A binder for this site on the phage gp6-like head-tail connector protein has to cover exposed hydrophobic side chains while accommodating the charged and polar groups among them. The candidate here is a 69-residue helical minibinder. All structures, and every gain, loss or tie in binding, are computed estimates rather than measurements.

Target sequence: MLTVADVKLYLRIDEDITEDDVFIEESINAAITYIEQMTGKPYIDDPLYRRAVQYMVAHWYENREATSSKTFVHDLPFTLGPLIRHIALSKNYPSEET

Starting binder: MSRKMRTIFEMLSDLGDEVLGMEYEKAIEFLKDVVKEAIKKYPEYREEFEKFLKELLKKVAEHKAKQNN

Structure prediction before any mutation:
Amino acid sequence: MLTVADVKLYLRIDEDITEDDVFIEESINAAITYIEQMTGKPYIDDPLYRRAVQYMVAHWYENREATSSKTFVHDLPFTLGPLIRHIALSKNYPSEET
Amino acid sequence: MSRKMRTIFEMLSDLGDEVLGMEYEKAIEFLKDVVKEAIKKYPEYREEFEKFLKELLKKVAEHKAKQNN
């Protein structure tokens, strides 16, 4: 399971610095929802699925200072498309059921 | 090499380690896909990315050979 602490370690945020914990937690949940919708595959704690979530959250965290309008956009990390394609097409990731 | 590019190659190296448990052809396809996107984003480093891809593919092939005895 990817946790707020795991993401903070990747972003090099000390554990006792907690001011962004809620943003990171909400971003983890949003990233999982996004990738589940894009791939049709429920989250599992697999190295590549976890990396897809982590890279999305890190991207949003690094762009959060752009407060408002910013950079428009979606400058998603270059790794995300390949990760989404892999998760969506690989039989190692079970569909939601049935 | 800049710090940004070192981070990018570290991401590629991490992904190369994480695909070692996959089927060989799937791992190769994934790594080629990721490097293709890296070259699109940073075309000025194309040669470095292509060289690194060869190293990653060699690592996957060696890992597979060890599994097959």
């Amino acid at each position: 399971m990817l946790t707020v602490a795991d993401v903070k370690l990747y972003l090099r945020i000390d554990e006792d610095i907690t001011e962004d914990d809620v943003f990171i937690e909400e971003s983890i949940n949003a990233a999982i929802t996004y990738i589940e919708q894009m791939t049709g595959k429920p989250y599992i704690d697999d190295p590549l699925y976890r990396r897809a979530v982590q890279y999305m959250v890190a991207h949003w965290y690094e762009n959060r200072e752009a407060t408002s309008s910013k950079t428009f956009v979606h400058d998603l990390p270059f790794t995300l498309g390949p990760l989404i394609r892999h998760i969506a097409l690989s039989k190692n990731y079970p569909s939601e059921e049935t | 090499m800049s710090r940004k590019m070192r981070t990018i190659f570290e991401m590629l190296s991490d992904l190369g380690d994480e695909v070692l448990g996959m089927e060989y052809e799937k791992a190769i396809e994934f790594l080629k896909d990721v490097v293709k996107e890296a070259i699109k984003k940073y075309p000025e480093y194309r040669e470095e990315f292509e060289k690194f891809l060869k190293e990653l593919l060699k690592k996957v092939a060696e890992h597979k050979a060890k599994q097959n005895n």

The binder's first helix lies against target Arg51, Tyr55 and Thr79, its second against Pro82, Leu83, Arg85 and His86, and both reach Phe78. Each variant is built on and compared with the parent sequence, meaning the best design up to that point.

Put simply, L15F+E37I is predicted to make this binder stick much less tightly. In the parent, binder Leu15 rests against target Arg51, Tyr55 and Thr79, while binder Glu37 touches Phe78 and Pro82 and forms a salt bridge with Arg85. The variant has no reliable docked structure. Crowding by the new ring or loss of the charge pair could be responsible.

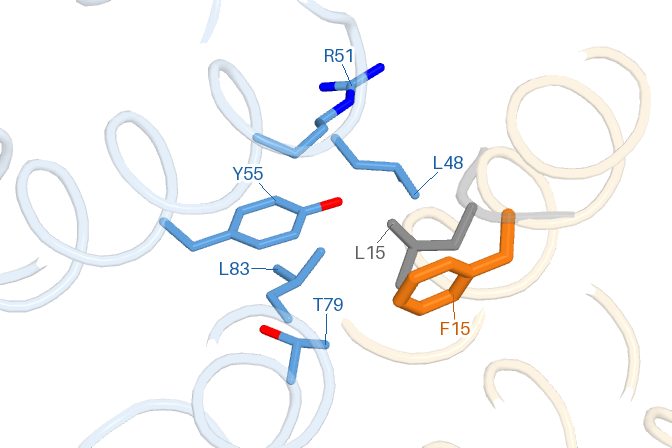
L15F laid onto the earlier pose near target Arg51, Tyr55 and Thr79, with the old side chain gray, the new one orange and target residues blue. Here and below, any dashes link polar atoms that lie close in one sampled model; the description keeps to bonds found in a majority of the models.

Next comes D33Y+K41S, which sharply diminishes computed binding. Both mutations remove salt bridges from the second helix: binder Asp33 pairs with target Arg85, and binder Lys41 with target Asp75. Those losses are a plausible cause, although the new side chains cannot be placed with confidence.

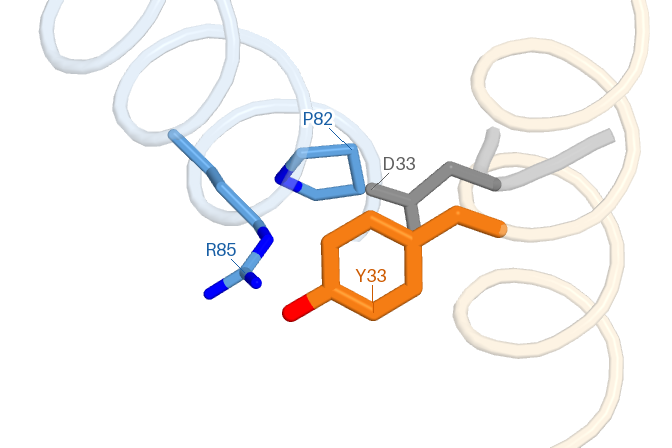
D33Y beside target Pro82 and Arg85.

The D33M variant's predicted affinity sinks below that of the parent sequence. Methionine could in principle still touch target Pro82, but it cannot replace the charge that binder Asp33 offers Arg85. The pose is uncertain, but this single mutation suggests that the acid is useful.

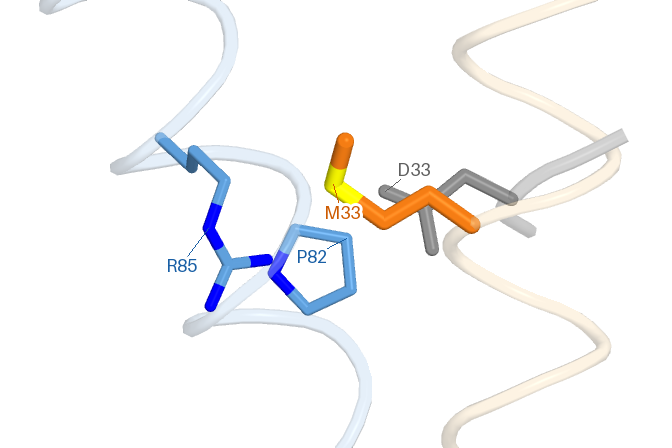
D33M with target Pro82 and Arg85.

Carrying E23W+F30V, the binder falls far short of the parent in modelled binding. Binder Glu23 is a loop residue with no steady partner, whereas Phe30, on the second helix, covers target Pro82, Leu83 and His86. Shrinking that ring is the more obvious suspect, but no dependable pose emerges and the tryptophan may contribute.

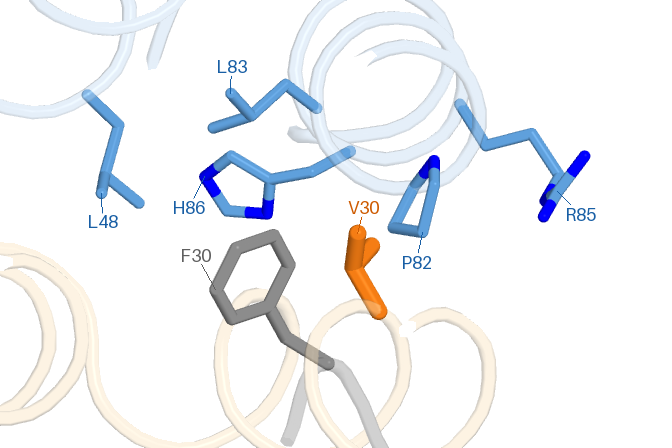
F30V laid onto the earlier pose, near target Leu48, Pro82, Leu83 and His86.

The model says L12R greatly weakens the interface. Binder Leu12, on the first helix, sits against target Phe78. Arginine probably brings a charge into a spot where it is hard to hydrate, though the prediction settles on no clear arrangement.

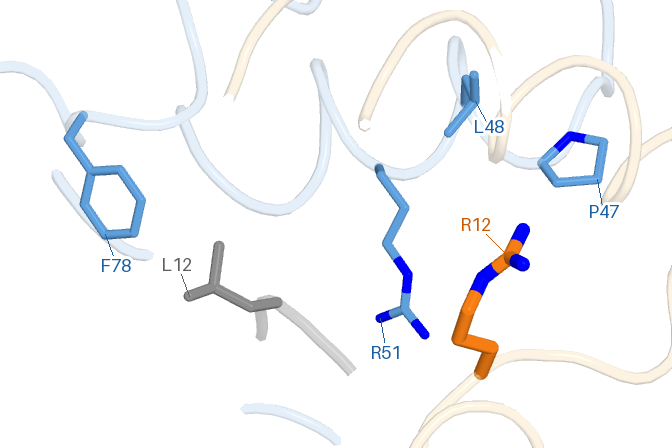
L12R laid onto the earlier pose, with target Pro47, Leu48, Arg51 and Phe78.

The short version for L12K+E37F: much worse predicted binding. Binder position 12 again becomes charged beside target Phe78, and position 37 again loses the acid that pairs with target Arg85. Without a trustworthy pose or either mutation tested alone, the blame cannot be divided.

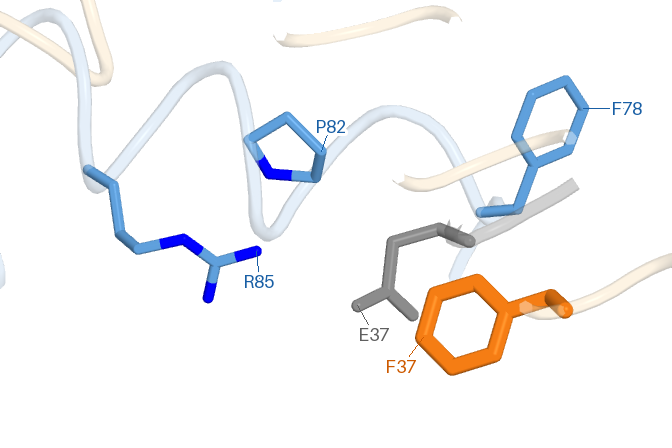
E37F among target Phe78, Pro82 and Arg85.

In plain terms, M11F is expected to loosen the binder's hold considerably. Binder Met11 lies on the first helix against target Tyr55 and Thr79. Phenylalanine is also hydrophobic, yet yields no convincing complex, so this spot may need a flexible chain more than a rigid ring.

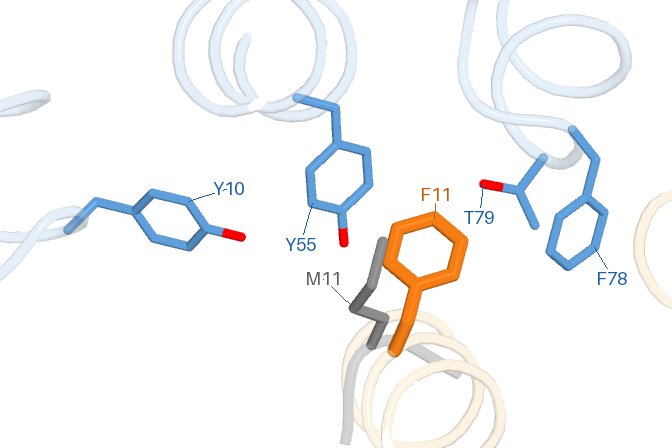
M11F near target Tyr10, Tyr55, Phe78 and Thr79.

Next comes E18D, which enhances computed binding. Binder Glu18 touches target Pro47 and Arg51 and forms a salt bridge with the latter. Asp18 keeps that bridge while resting against Pro47 and Leu48. Elsewhere, binder Met22 gains contact with target Leu48, and binder Asp14 loses its bridge to Arg51. The shorter acid may let this end of the first helix settle more snugly. E18D joins the parent sequence.

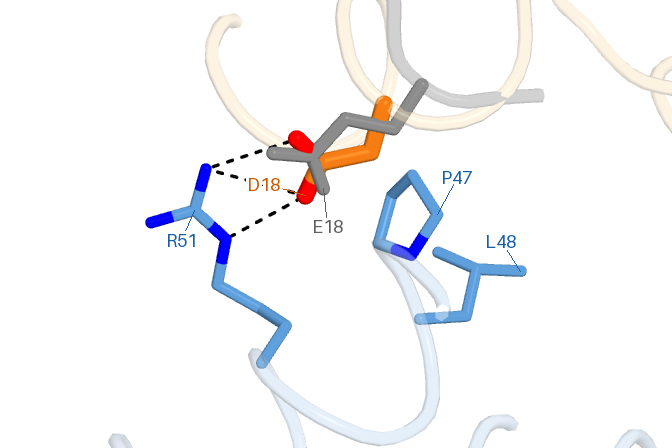
E18D beside target Pro47, Leu48 and Arg51.

The F30A variant's predicted affinity drops far below the parent's. Binder Phe30 now spans target Leu48, Pro82, Leu83 and His86, a surface that a methyl group could hardly cover. The variant cannot be docked reliably, and the result supports the suspicion that losing this ring also hurts E23W+F30V.

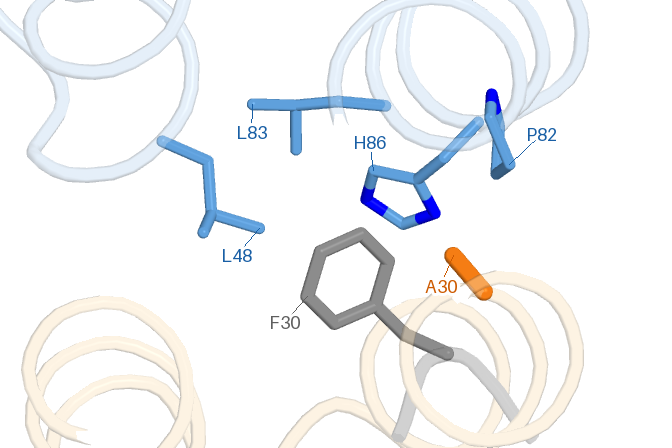
F30A with target Leu48, Pro82, Leu83 and His86.

With I8A+D14E, the binder outperforms the parent in modelled binding. Binder Ala8 still touches target Phe78, as isoleucine does. Where binder Asp14 only contacts target Arg51, the longer Glu14 also reaches Tyr10 and hydrogen bonds to Tyr10 and Tyr55. Binder Met11 and Tyr42 pick up target Phe78, and binder Leu15 picks up Leu83. The hydrogen bonds are an attractive explanation, but the smaller residue at position 8 could also help the helices repack. Both mutations are carried forward.

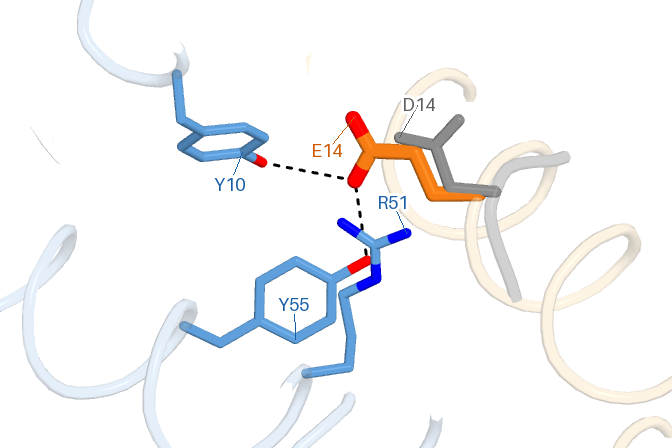
D14E among target Tyr10, Arg51 and Tyr55.

According to the model, E14W+D18S weakens the interface severely. Binder Trp14 still lies against target Tyr10 and Arg51 but lacks the hydrogen bonds to the tyrosines. Binder Ser18 trades the Arg51 salt bridge for a hydrogen bond and gives up Pro47 and Leu48, while binder Met11 loses Phe78. Removing both acids around the arginine probably costs more than the added bulk returns.

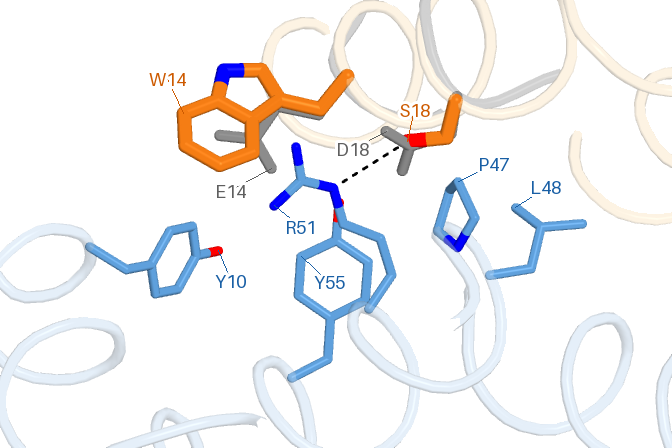
E14W+D18S with target Tyr10, Pro47, Leu48, Arg51 and Tyr55.

In brief, E10K+L15W+M22H+K41W gives far worse predicted binding. In the parent, binder Glu10 has no steady contact, Leu15 fits among target Arg51, Tyr55, Thr79 and Leu83, binder Met22 meets Leu48 and His86, and binder Lys41 leans on Phe78. An oversized ring at position 15 would echo L15F+E37I, but with so many changes and an unresolved pose, that remains a guess.

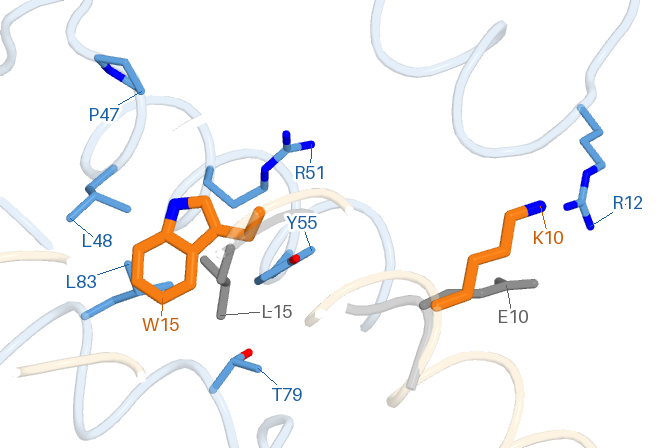
L15W and E10K laid onto the earlier pose, with target Arg12, Arg51, Tyr55, Thr79 and Leu83.

Put simply, A38L is predicted to make the binder stick far less tightly. Binder Ala38, on the second helix, contacts target Phe78. Leucine keeps that contact and adds Thr79, but binder Leu12, Val34 and Glu37 all lose touch with Phe78. The larger side chain seems to act as a wedge, separating the target's ring from its other partners.

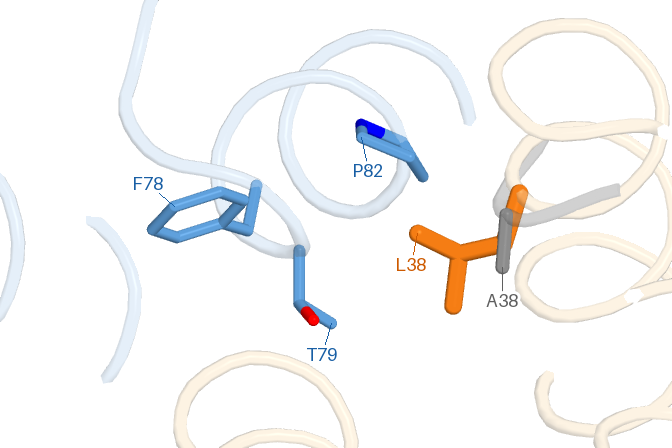
A38L near target Phe78, Thr79 and Pro82, with the old binder laid onto the new pose.

Now take G21E+Y42F, which leaves computed binding about the same. Binder position 21 has no lasting target contact as either glycine or glutamate. In the loop after the second helix, Phe42 only grazes target Phe78, which Tyr42 rests against, so that contact may be of minor importance. Neither mutation is kept.

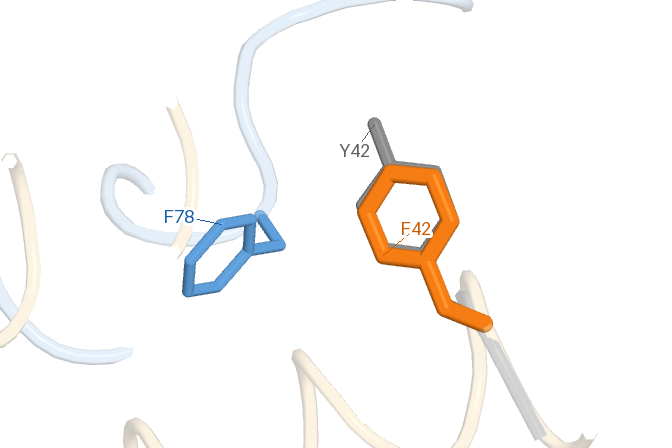
Y42F beside target Phe78.

The E10R+M22E+K26E+A65E variant's predicted affinity rises above the parent's. Binder Glu22, in the loop after the first helix, retains methionine's contacts with target Leu48 and His86 and adds hydrogen bonds to His86, Asn92 and Tyr93. Binder Glu26 hydrogen bonds to target Ser90, where lysine has no steady partner. These gains apparently outweigh placing Glu22 near the like charge of target Asp46 and losing binder Val19's contact with Leu48. Binder positions 10 and 65 make no steady contact before or after, though indirect effects are possible. All four mutations enter the parent sequence.

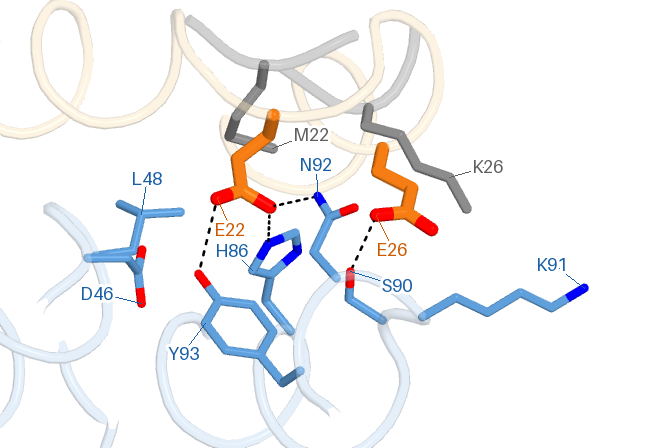
M22E and K26E with target Asp46, Leu48, His86, Ser90, Asn92 and Tyr93.

Carrying E22N, the binder underperforms the parent in modelled binding. Binder Asn22 touches target Pro47 and loses glutamate's contacts with Leu48, His86, Asn92 and Tyr93. Binder Tyr24 gains contact with target Asp46 and Leu48, hydrogen bonding to the former, while binder Asp18 loses Leu48. Glutamate's reach and hydrogen bonds seem to be worth more than relief from the nearby negative charge, and Glu22 stays.

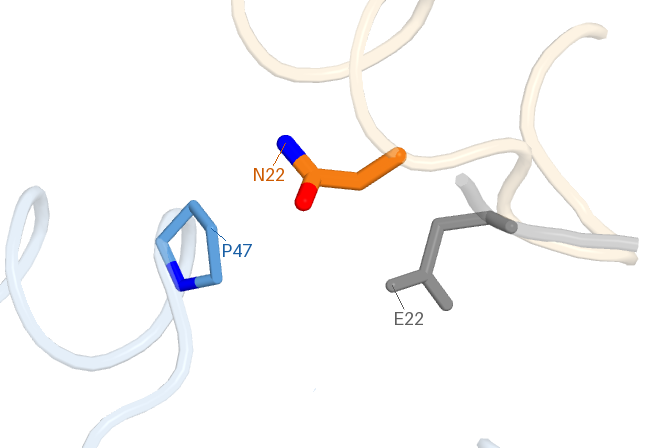
E22N beside target Pro47, with the old binder laid onto the new pose.

The best design overall is I8A+E10R+D14E+E18D+M22E+K26E+A65E, which is predicted to bind far better than the start, with a confidently modelled interface.

Final binder: MSRKMRTAFRMLSELGDDVLGEEYEEAIEFLKDVVKEAIKKYPEYREEFEKFLKELLKKVAEHKEKQNN

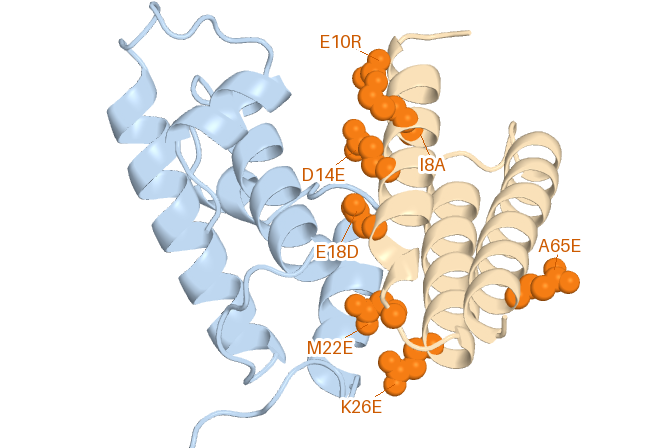
The whole final complex, with the target pale blue, the binder pale orange and side chains that differ from the start as orange spheres.

The predictions favor a closely fitted hydrophobic center. On the binder, that means flexible Met11 and aliphatic Leu15 against target Tyr55 and Thr79, a large ring at position 30 over target Leu48, Pro82, Leu83 and His86, and Leu12 with a small Ala38 beside target Phe78.

Around that center, they favor acids of suitable length: binder Glu14 for target Tyr10 and Tyr55, Asp18 for Arg51, Asp33 and Glu37 for Arg85, and Glu22 for His86, Asn92 and Tyr93, perhaps helped by Glu26 at Ser90. Of these, positions 18, 22 and 33 have support from single mutations. The changes to avoid are a positive charge at binder position 12, a small residue at 30, extra bulk at 11, 38 and probably 15, and removal of the acids that face the target's arginines.